User: An arginine sits at the head of a helical stretch crowded with positive charge in toxin YoeB from Streptomyces coelicolor. What does this site ask of an antibody Fv?

Target: MRITFTSHGWEDYVHWAESDRKVTKRINRLIADIARDPFKGVGKPEPLKGDLSGYWSRRIDDTHRLVYKPTDDQLVIVQARYHY

Starting antibody: VH: QVQLVESGGGVVRPGRSLRLSCAASGFTFREYEMNWVRQAPGKGLEWVAYINNFGSNTYYRDSVKGRFTISRDDSKNTLYLQMNSLRTEDTAVYYCARSLGSDFYGLYDYGAMDVWGLGTTVTVSS VL: DIVMTQSPLSLSVTPGEPASISCRSSQSLLEDDGYNDLDWYLQKPGHSPQLLIYLASNRFSGVPDRFSGSGSGTEYTLKISRVEAEDVGVYYCMQDFDDPLTFGQGTKLEIK

In silico complex, binder last:
């Protein structure tokens, strides 16, 4: 499965990689768990609704969420900072 | 084959400087986070410094903070440790070590150090 | 800093017999994703360290299956089911839960 970042998702990822090793480690482990099973696992996976239908979230911490869209051939990371 | 080779160690008096280099080969260096770990004669392992794969985020143990600088040059596949104001307690073998799982497409950072160099010896004595 | 305490600091083992090394941390190394941020290394005489076990229980590639890791929270164990002559050296646990990274004092394993 290919892992793809949107421009916003990549901006968020780079923010953490440049500023917080522990958060980066958490995000990397979430992405690995999503690749194993996009719908069940670590971080309280939840489907999103409305304009974000087809997207899912996992909890990074109390403040931040990892937002992604699983498709047949790729996993798209759209956000890794703040709440949606 | 994956390899790390340190150089630049030597014998110096307290207050002097040394620059250690670590040449990486057999893997895509810019994709991995890197560490320096030291071992004083007859003693255990002691983590010294960390640098992320972008070169933008660095961490140091308190006893070297402000004196040592970790850096990387991805065009040369080389990790550096600039050691200023050296003290006798800095006497050790210095290892460079690669963090496991720095490839964001497949492997994820688990913090473990899977590849270690052979070490270079730094002796600080009067 | 998280203090890592190993026990015993030295042991002598008859070849073919099991060995067990403990590592205790001053705080829990269990992340809320269920991983324990504890690694084990072996340093053979005259060599640099080598990774044996990562995340408490995962054997690194090429490590013989006689090595196993277990534990959670503040207490961790490395077991060798049948010690061989090549297992001689100093064993270290290391935590990657919080900065700075810290190692245990080491456990020297010798053959009787």
């Amino acid at each position: 499965m290919r892992i793809t970042f949107t421009s916003h998702g990549w901006e968020d990822y780079v923010h953490w990689a440049e500023s917080d090793r522990k958060v980066t480690k958490r995000i990397n482990r979430l992405i690995a768990d999503i690749a194993r099973d996009p719908f069940k696992g670590v971080g309280k996976p939840e489907p999103l609704k409305g304009d974000l239908s087809g997207y899912w979230s996992r909890r990074i911490d109390d403040t931040h969420r990892l937002v992604y869209k699983p498709t047949d051939d790729q996993l798209v990371i759209v956000q890794a900072r703040y709440h949606y | 084959q994956v390899q790390l080779v340190e150089s630049g160690g030597g014998v110096v008096r307290p207050g002097r400087s040394l620059r250690l280099s670590c040449a990486a080969s057999g893997f895509t260096f810019r994709e991995y986070e890197m560490n320096w770990v030291r071992q004083a004669p007859g003693k255990g392992l002691e983590w010294v410094a960390y640098i992320n794969n972008f070169g933008s985020n660095t961490y140091y143990r308190d006893s070297v903070k402000g004196r040592f600088t970790i850096s990387r040059d991805d065009s040369k596949n080389t990790l550096y440790l600039q050691m200023n104001s050296l003290r006798t307690e800095d006497t050790a073998v210095y290892y460079c070590a690669r963090s496991l799982g720095s490839d964001f497409y497949g492997l994820y950072d688990y913090g473990a150090m899977d590849v270690w160099g052979l070490g270079t010896t730094v002796t600080v004595s009067s | 800093d998280i203090v890592m305490t190993q026990s015993p600091l030295s042991l002598s083992v008859t070849p073919g017999e099991p060995a067990s090394i403990s590592c205790r941390s001053s705080q829990s190394l269990l992340e809320d994703d269920g991983y324990n941020d504890l690694d084990w290394y072996l340093q053979k005489p005259g060599h640099s360290p080598q990774l044996l076990i990562y995340l408490a229980s995962n054997r690194f590639s090429g490590v013989p299956d006689r090595f196993s890791g277990s534990g959670s929270g503040t207490e961790y164990t490395l077991k060798i089911s049948r010690v061989e002559a090549e297992d001689v050296g100093v064993y270290y646990c290391m935590q990657d839960f919080d900065d700075p990274l810290t190692f245990g004092q080491g456990t020297k394993l010798e053959i009787k």

Model: The structures and effects discussed here are a model's predictions, plausible but untested by experiment. Numbering runs sequentially along each chain. Antibody residues are marked heavy or light, and all others are the target's.

At the start, acidic light-chain residues form salt bridges with that arginine, Arg21, and with Lys22, Lys25, Arg26, Arg29 and Arg59. Heavy CDR-H2 lies along the stretch from Ala17 to Arg21.

User: The first round puts alanine in place of heavy Phe54, which rests on Trp10 and Ala17, and phenylalanine in place of heavy Tyr108, which touches Asn28. What happens?

Model: Computed binding goes down. Heavy Ala54 has no lasting contact, and heavy Phe108 moves to Ala32. Lost aromatic packing may be the cost, though this round cannot separate the mutations.

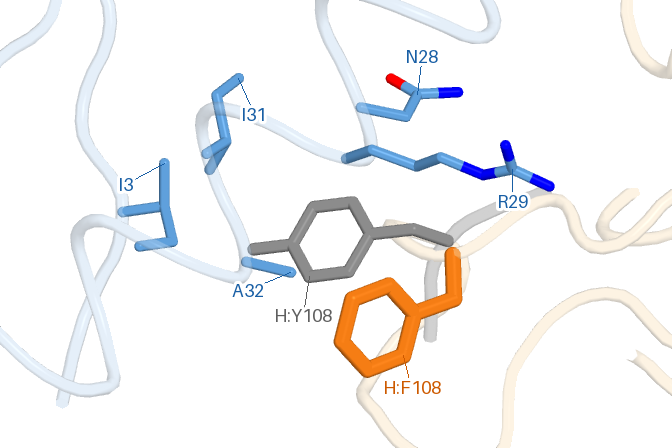
Phenylalanine (orange) in place of heavy Tyr108 (gray), with target Asn28, Arg29 and Ala32 in blue. These views use one predicted model apiece and draw its polar contacts as dashes; the description keeps to bonds found in a majority of the models.

User: What about phenylalanine in place of heavy Tyr108 again, with methionine in place of heavy Gly101, which has no stable contact?

Model: Computed binding holds level. Heavy Phe108 lies against Arg29 and Ala32, and heavy Phe104 reaches Ala32 and Ala35, but heavy Met101 finds no partner. The extra contacts bring no evident benefit.

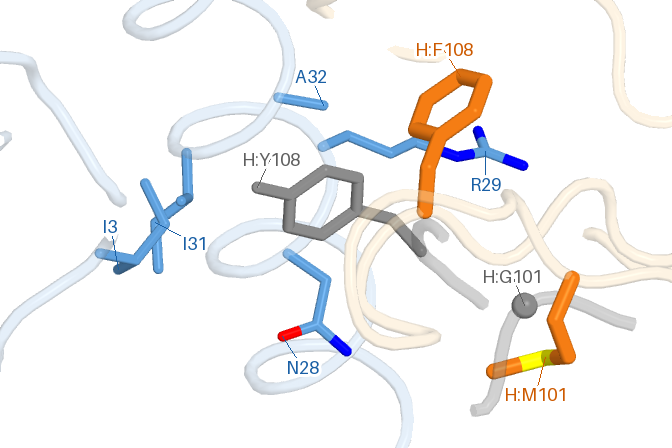
Phenylalanine in place of heavy Tyr108 and methionine in place of heavy Gly101, with target Arg29 and Ala32.

User: Next is tyrosine in place of heavy Phe104, which grazes Ile3 and Tyr13, and glutamate in place of heavy Tyr110, which has no settled contact.

Model: There is little change in computed binding. Heavy Glu110 pairs with Arg29, while heavy Tyr104 holds nothing. The new salt bridge may only repay the cost of drawing its charges out of water.

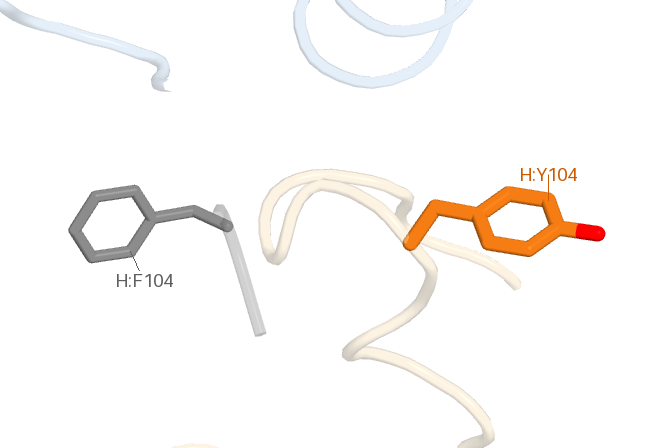
Tyrosine in place of heavy Phe104, with the old binder laid onto the new pose.

User: Suppose tyrosine in place of heavy Phe104 comes with asparagine in place of light Asp33, which pairs with Arg29 and touches Val42.

Model: That sends computed binding down. Light Asn33 keeps Val42 but loses the salt bridge, and light Glu31 and light Asp37 both lose theirs to Lys25. Heavy Tyr104 meets Ala35. Weaker charge pairing along the helix is a likely cause.

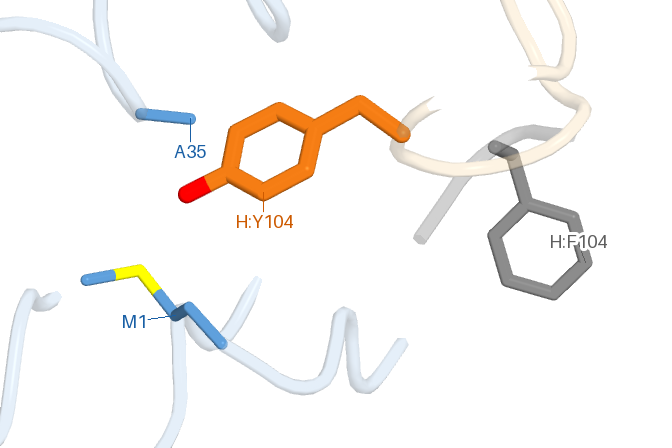
Tyrosine in place of heavy Phe104, old binder overlaid on the new pose, with target Met1 and Ala35.

User: And tryptophan in place of heavy Phe54, over Trp10 and Ala17, plus tyrosine in place of light Phe97, whose backbone hydrogen-bonds to Lys22?

Model: Computed binding stays about the same. Heavy Trp54 adds Tyr13, and light Tyr97 leans on Lys22 without the hydrogen bond. Larger rings seem tolerated but unrewarded.

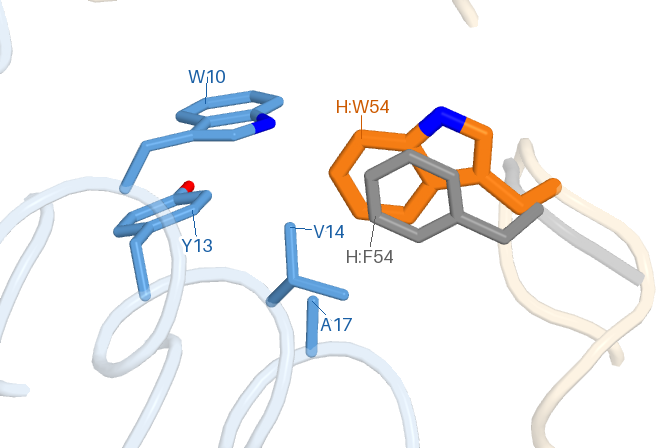
Tryptophan in place of heavy Phe54, with target Trp10, Tyr13 and Ala17.

User: What about aspartate in place of heavy Ser56, which touches Glu18, and leucine in place of heavy Tyr108, which touches Asn28?

Model: Here computed binding goes down. Heavy Asp56 sits close to Glu18, and heavy Leu108 only brushes Arg29. Repulsion between the acids is plausible, though losing the ring may also matter.

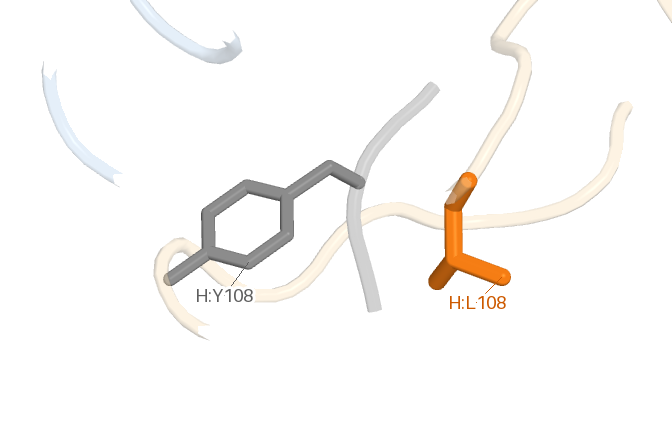
Leucine in place of heavy Tyr108, with the old binder superimposed on the new pose.

User: Now take histidine in place of heavy Asn57, which contacts Glu18 and Ser19, and glutamine in place of light Asp37, which bridges Lys25 and Arg29.

Model: Computed binding goes down sharply. The antibody cannot be placed reliably, so there are no contacts to interpret. Removing a charge shared by two basic residues could be responsible, as could the histidine.

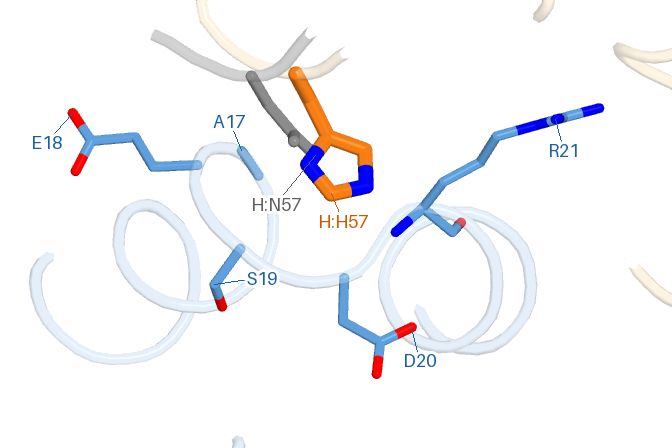
Histidine in place of heavy Asn57, with target Glu18, Ser19 and Arg21.

User: What if the only mutation is glutamate in place of light Asp37, that partner of Lys25 and Arg29?

Model: Computed binding is essentially unchanged. Light Glu37 keeps both salt bridges, while Lys25 trades light Glu31 for heavy Asp109. The position appears to accept either length of acid.

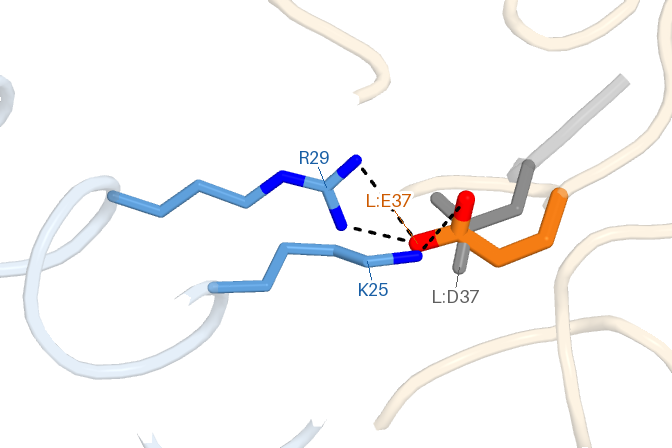
Glutamate in place of light Asp37, with target Lys25 and Arg29.

User: And phenylalanine in place of heavy Tyr108, the Asn28 contact, by itself?

Model: It leaves computed binding about level. The ring shifts to Arg29, and heavy Leu107 reaches Ile3 and Phe5. The hydroxyl looks dispensable, which suggests that the first round's drop involves heavy Ala54, alone or in combination.

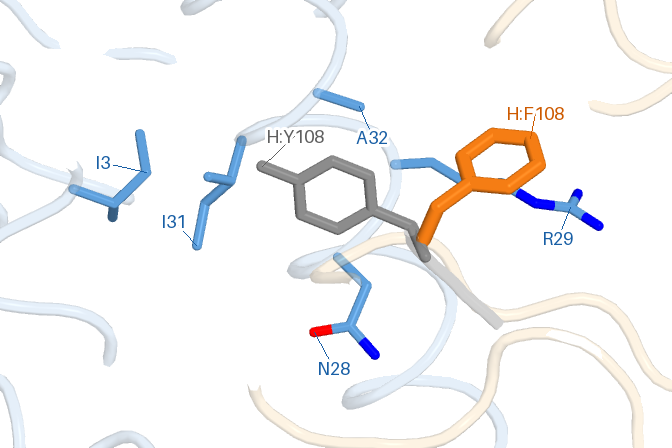
Phenylalanine in place of heavy Tyr108, with target Ile3, Asn28 and Arg29.

User: How about leucine in place of heavy Asn57, against Glu18 and Ser19?

Model: Computed binding goes up, and this replaces the starting antibody as the parent sequence. Heavy Leu57 keeps both contacts and extends to Asp20 and Arg21. A nonpolar side chain probably covers the carbon-rich parts of these residues without burying a polar amide.

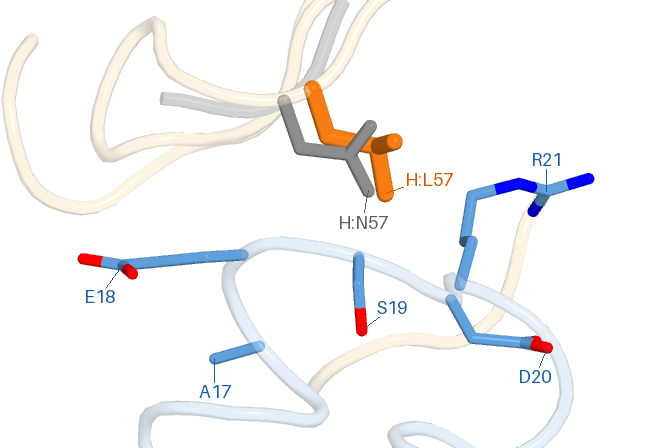
Leucine in place of heavy Asn57, with target Glu18, Ser19, Asp20 and Arg21.

User: On that background comes alanine in place of heavy Phe54, now touching just Ala17, and valine in place of heavy Asp109, which has no regular partner.

Model: The pair takes computed binding up, and both join the parent sequence. Heavy Ala54 makes no lasting contact and heavy Val109 merely skims Arg29, so the contacts do not explain the gain. Neither mutation can be credited alone, and the alanine's effect may depend on its surroundings.

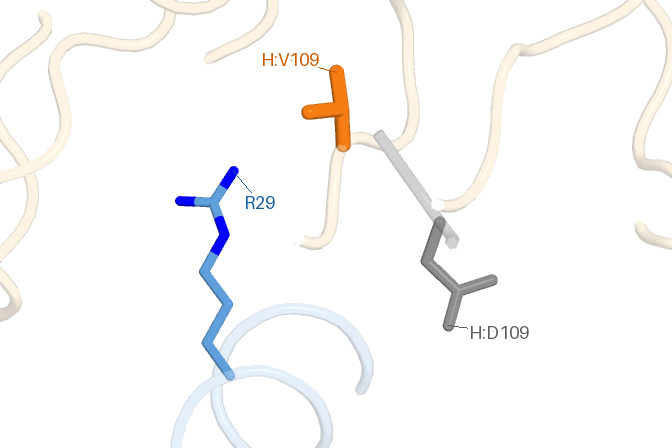
Valine in place of heavy Asp109, old binder overlaid on the new pose, with target Arg29.

User: Heavy Tyr110 now lies against Thr24 and Lys25 and hydrogen-bonds to Asn28 and, through its backbone, Arg21. What of aspartate in its place, with glycine in place of light Tyr35, which rests on Arg29?

Model: Computed binding goes down. Heavy Asp110 exchanges those contacts for a salt bridge to Arg29, and light Gly35 loses touch with the target. The charge pair probably cannot make up for the packing of both rings.

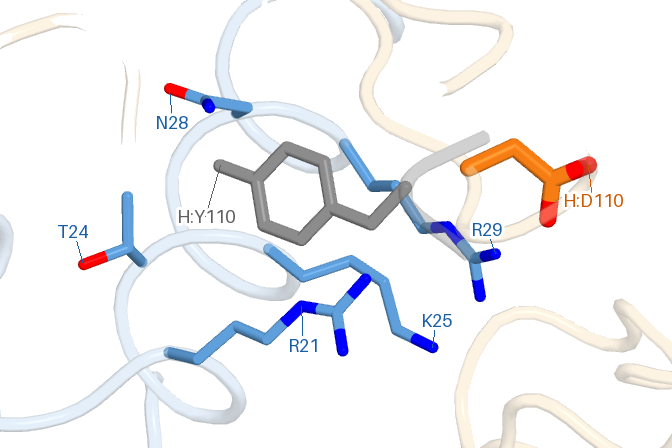
Aspartate in place of heavy Tyr110, with target Thr24, Lys25, Asn28 and Arg29.

User: Consider phenylalanine in place of that same heavy Tyr110, with serine in place of light Asp32, which pairs with Arg59.

Model: Computed binding hardly moves. Heavy Phe110 only grazes Arg29, and light Ser32 hydrogen-bonds to Arg26. Heavy Tyr108 takes up contacts with Arg21 and Lys25, so a rearranged loop may compensate.

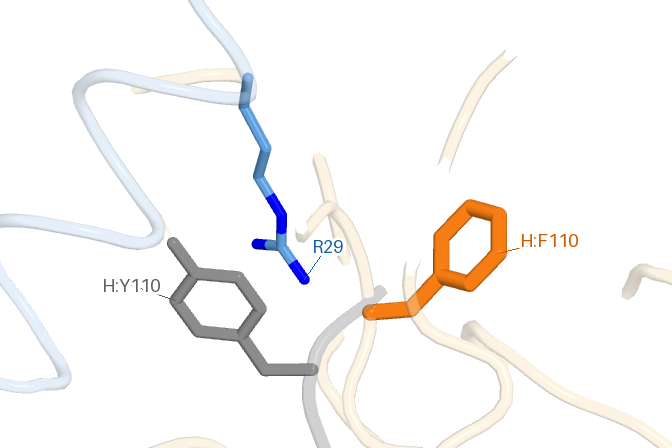
Phenylalanine in place of heavy Tyr110, old binder laid onto the new pose, with target Arg29.

User: What about glutamine in place of light Phe97, which leans on Lys22 and hydrogen-bonds to Lys25 through its backbone?

Model: No clear shift appears in computed binding. Light Gln97 scarcely reaches either lysine, but heavy Ser56 regains Glu18 and heavy Tyr108 meets Ala32, perhaps offsetting the loss. The parent sequence keeps phenylalanine.

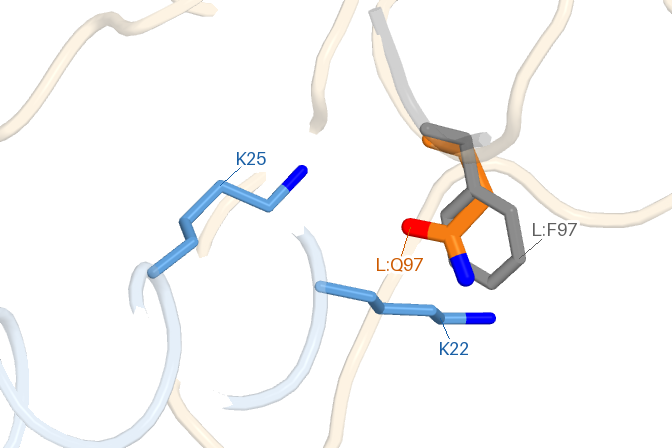
Glutamine in place of light Phe97, with target Lys22 and Lys25.

User: And aspartate in place of light Phe97, beside those lysines, with threonine in place of heavy Tyr50, which lies against Arg21?

Model: Computed binding goes down a long way. Heavy Thr50 and light Asp97 keep only faint contact with Arg21 and Lys22 respectively, and light Asp37 loses its bridge to Lys25. These long basic side chains seem to benefit from aromatic cover, which a nearby acid need not replace.

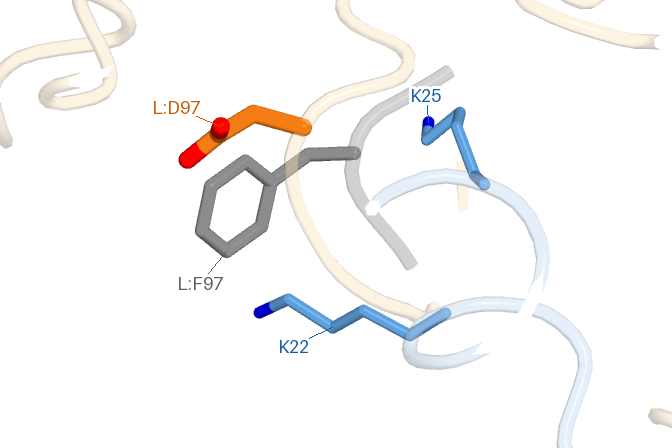
Aspartate in place of light Phe97, with target Lys22 and Lys25.

User: Next is valine in place of light Asp99, which forms a salt bridge with Arg21, and phenylalanine in place of light Leu101, which brushes the same arginine.

Model: Up goes computed binding, and both mutations enter the parent sequence. Light Val99 has no stable contact, while light Phe101 settles against Arg21. Aromatic rings suit arginine's flat charged group, but shedding the acid could also help, and the effects are not separated.

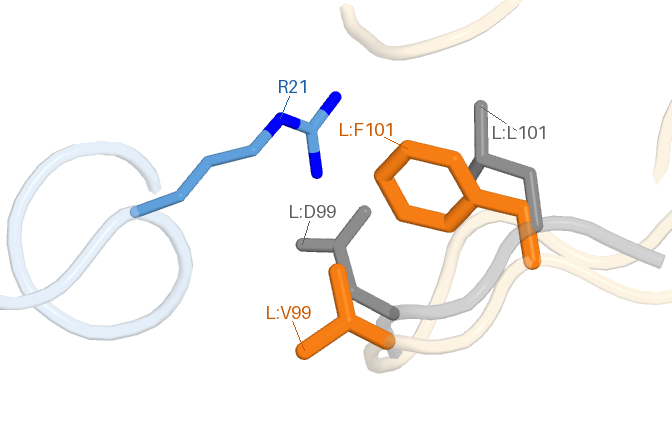
Phenylalanine in place of light Leu101 and valine in place of light Asp99, with target Arg21.

User: What follows from leucine back in place of light Phe101, on Arg21, with glutamate in place of light Asp37, between Lys25 and Arg29?

Model: Computed binding stays roughly where it is, and neither mutation is kept. Light Glu37 holds both bridges, and light Leu101 again just skims Arg21. Since the glutamate alone is neutral in an earlier round, the preceding gain may owe something to light Val99.

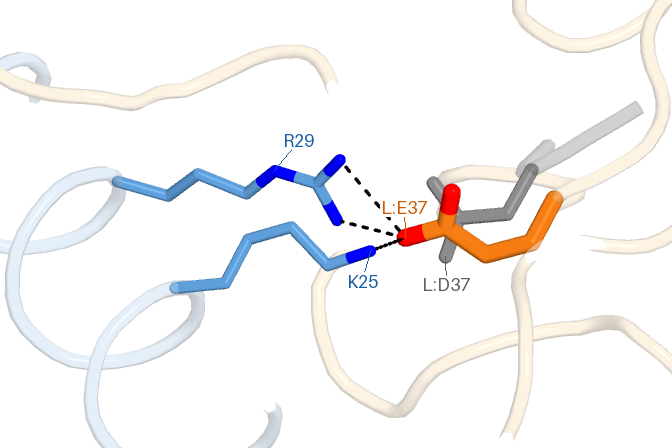
Glutamate in place of light Asp37, with target Lys25 and Arg29.

User: Heavy Tyr105 hydrogen-bonds to the Met1 backbone and rests on Ile3 and Ala35. What about phenylalanine in its place, plus aspartate in place of light Glu31, which grazes Lys22?

Model: That brings computed binding down steeply. Heavy Phe105 loses its hold on the target. Light Asp31 gains a bridge to Arg29, but light Asp32 loses Arg26 and light Asp33 loses Val42. The hydroxyl may anchor CDR-H3, though the disturbance in CDR-L1 could share the blame.

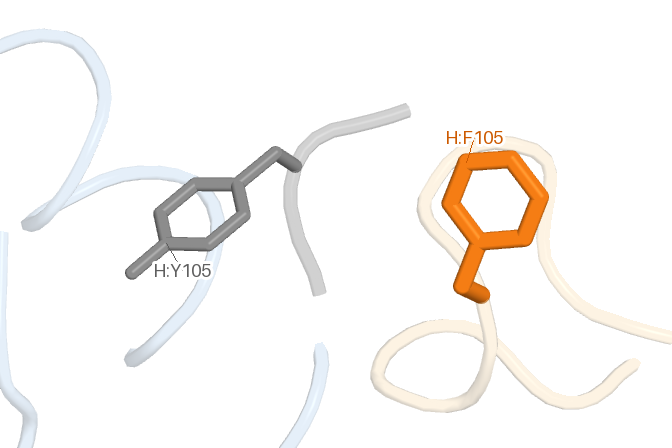
Phenylalanine in place of heavy Tyr105, with the old binder overlaid on the new pose.

User: How does this parent sequence take glutamine in place of light Phe97, which rests on Lys22?

Model: Computed binding goes down. Light Gln97 hardly reaches Lys22 or Lys25, and heavy Tyr105 yields Ile3 to heavy Phe104. The same mutation is neutral on an earlier background, so the ring's value apparently depends on the rest of the interface.

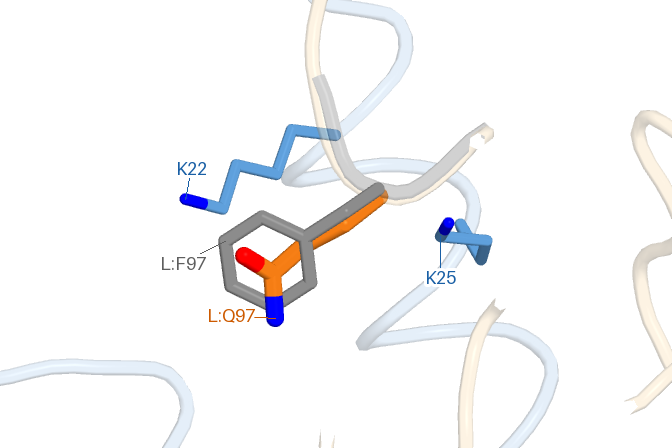
Glutamine in place of light Phe97, with target Lys22 and Lys25.

User: Which design comes out best, and what does this target want?

Model: The best carries alanine in place of heavy Phe54, leucine in place of heavy Asn57, valine in place of heavy Asp109, valine in place of light Asp99 and phenylalanine in place of light Leu101. Its computed binding is far above the starting antibody's, and its interface is predicted with moderate confidence.

Final antibody: VH: QVQLVESGGGVVRPGRSLRLSCAASGFTFREYEMNWVRQAPGKGLEWVAYINNAGSLTYYRDSVKGRFTISRDDSKNTLYLQMNSLRTEDTAVYYCARSLGSDFYGLYVYGAMDVWGLGTTVTVSS VL: DIVMTQSPLSLSVTPGEPASISCRSSQSLLEDDGYNDLDWYLQKPGHSPQLLIYLASNRFSGVPDRFSGSGSGTEYTLKISRVEAEDVGVYYCMQDFDVPFTFGQGTKLEIK

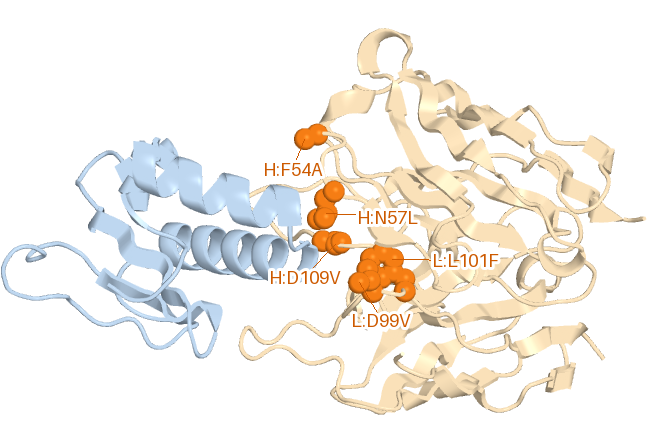
The whole final complex, target pale blue and binder pale orange, with side chains that differ from the start as orange spheres.

The predictions favor acids facing the basic helix: light Asp37 between Lys25 and Arg29, where glutamate also serves, light Asp33 at Arg29 and light Asp96 at Lys25. Around Arg21 they favor nonpolar and aromatic cover, alongside a salt bridge from heavy Glu33. Heavy Leu57 is the one gain traced to a single mutation, and heavy Tyr50, heavy Tyr59 and the more replaceable light Phe101 complete that cover. They also favor keeping a ring at light position 97 against Lys22, and heavy Tyr105 with its hydroxyl at the Met1 backbone.

The changes to avoid, mostly inferred from paired mutations, are neutralizing light Asp33 or light Asp37, placing an acid beside Glu18, and stripping away heavy Tyr50 or light Tyr35. Positive as this site is, no round that adds a negative charge sends computed binding up.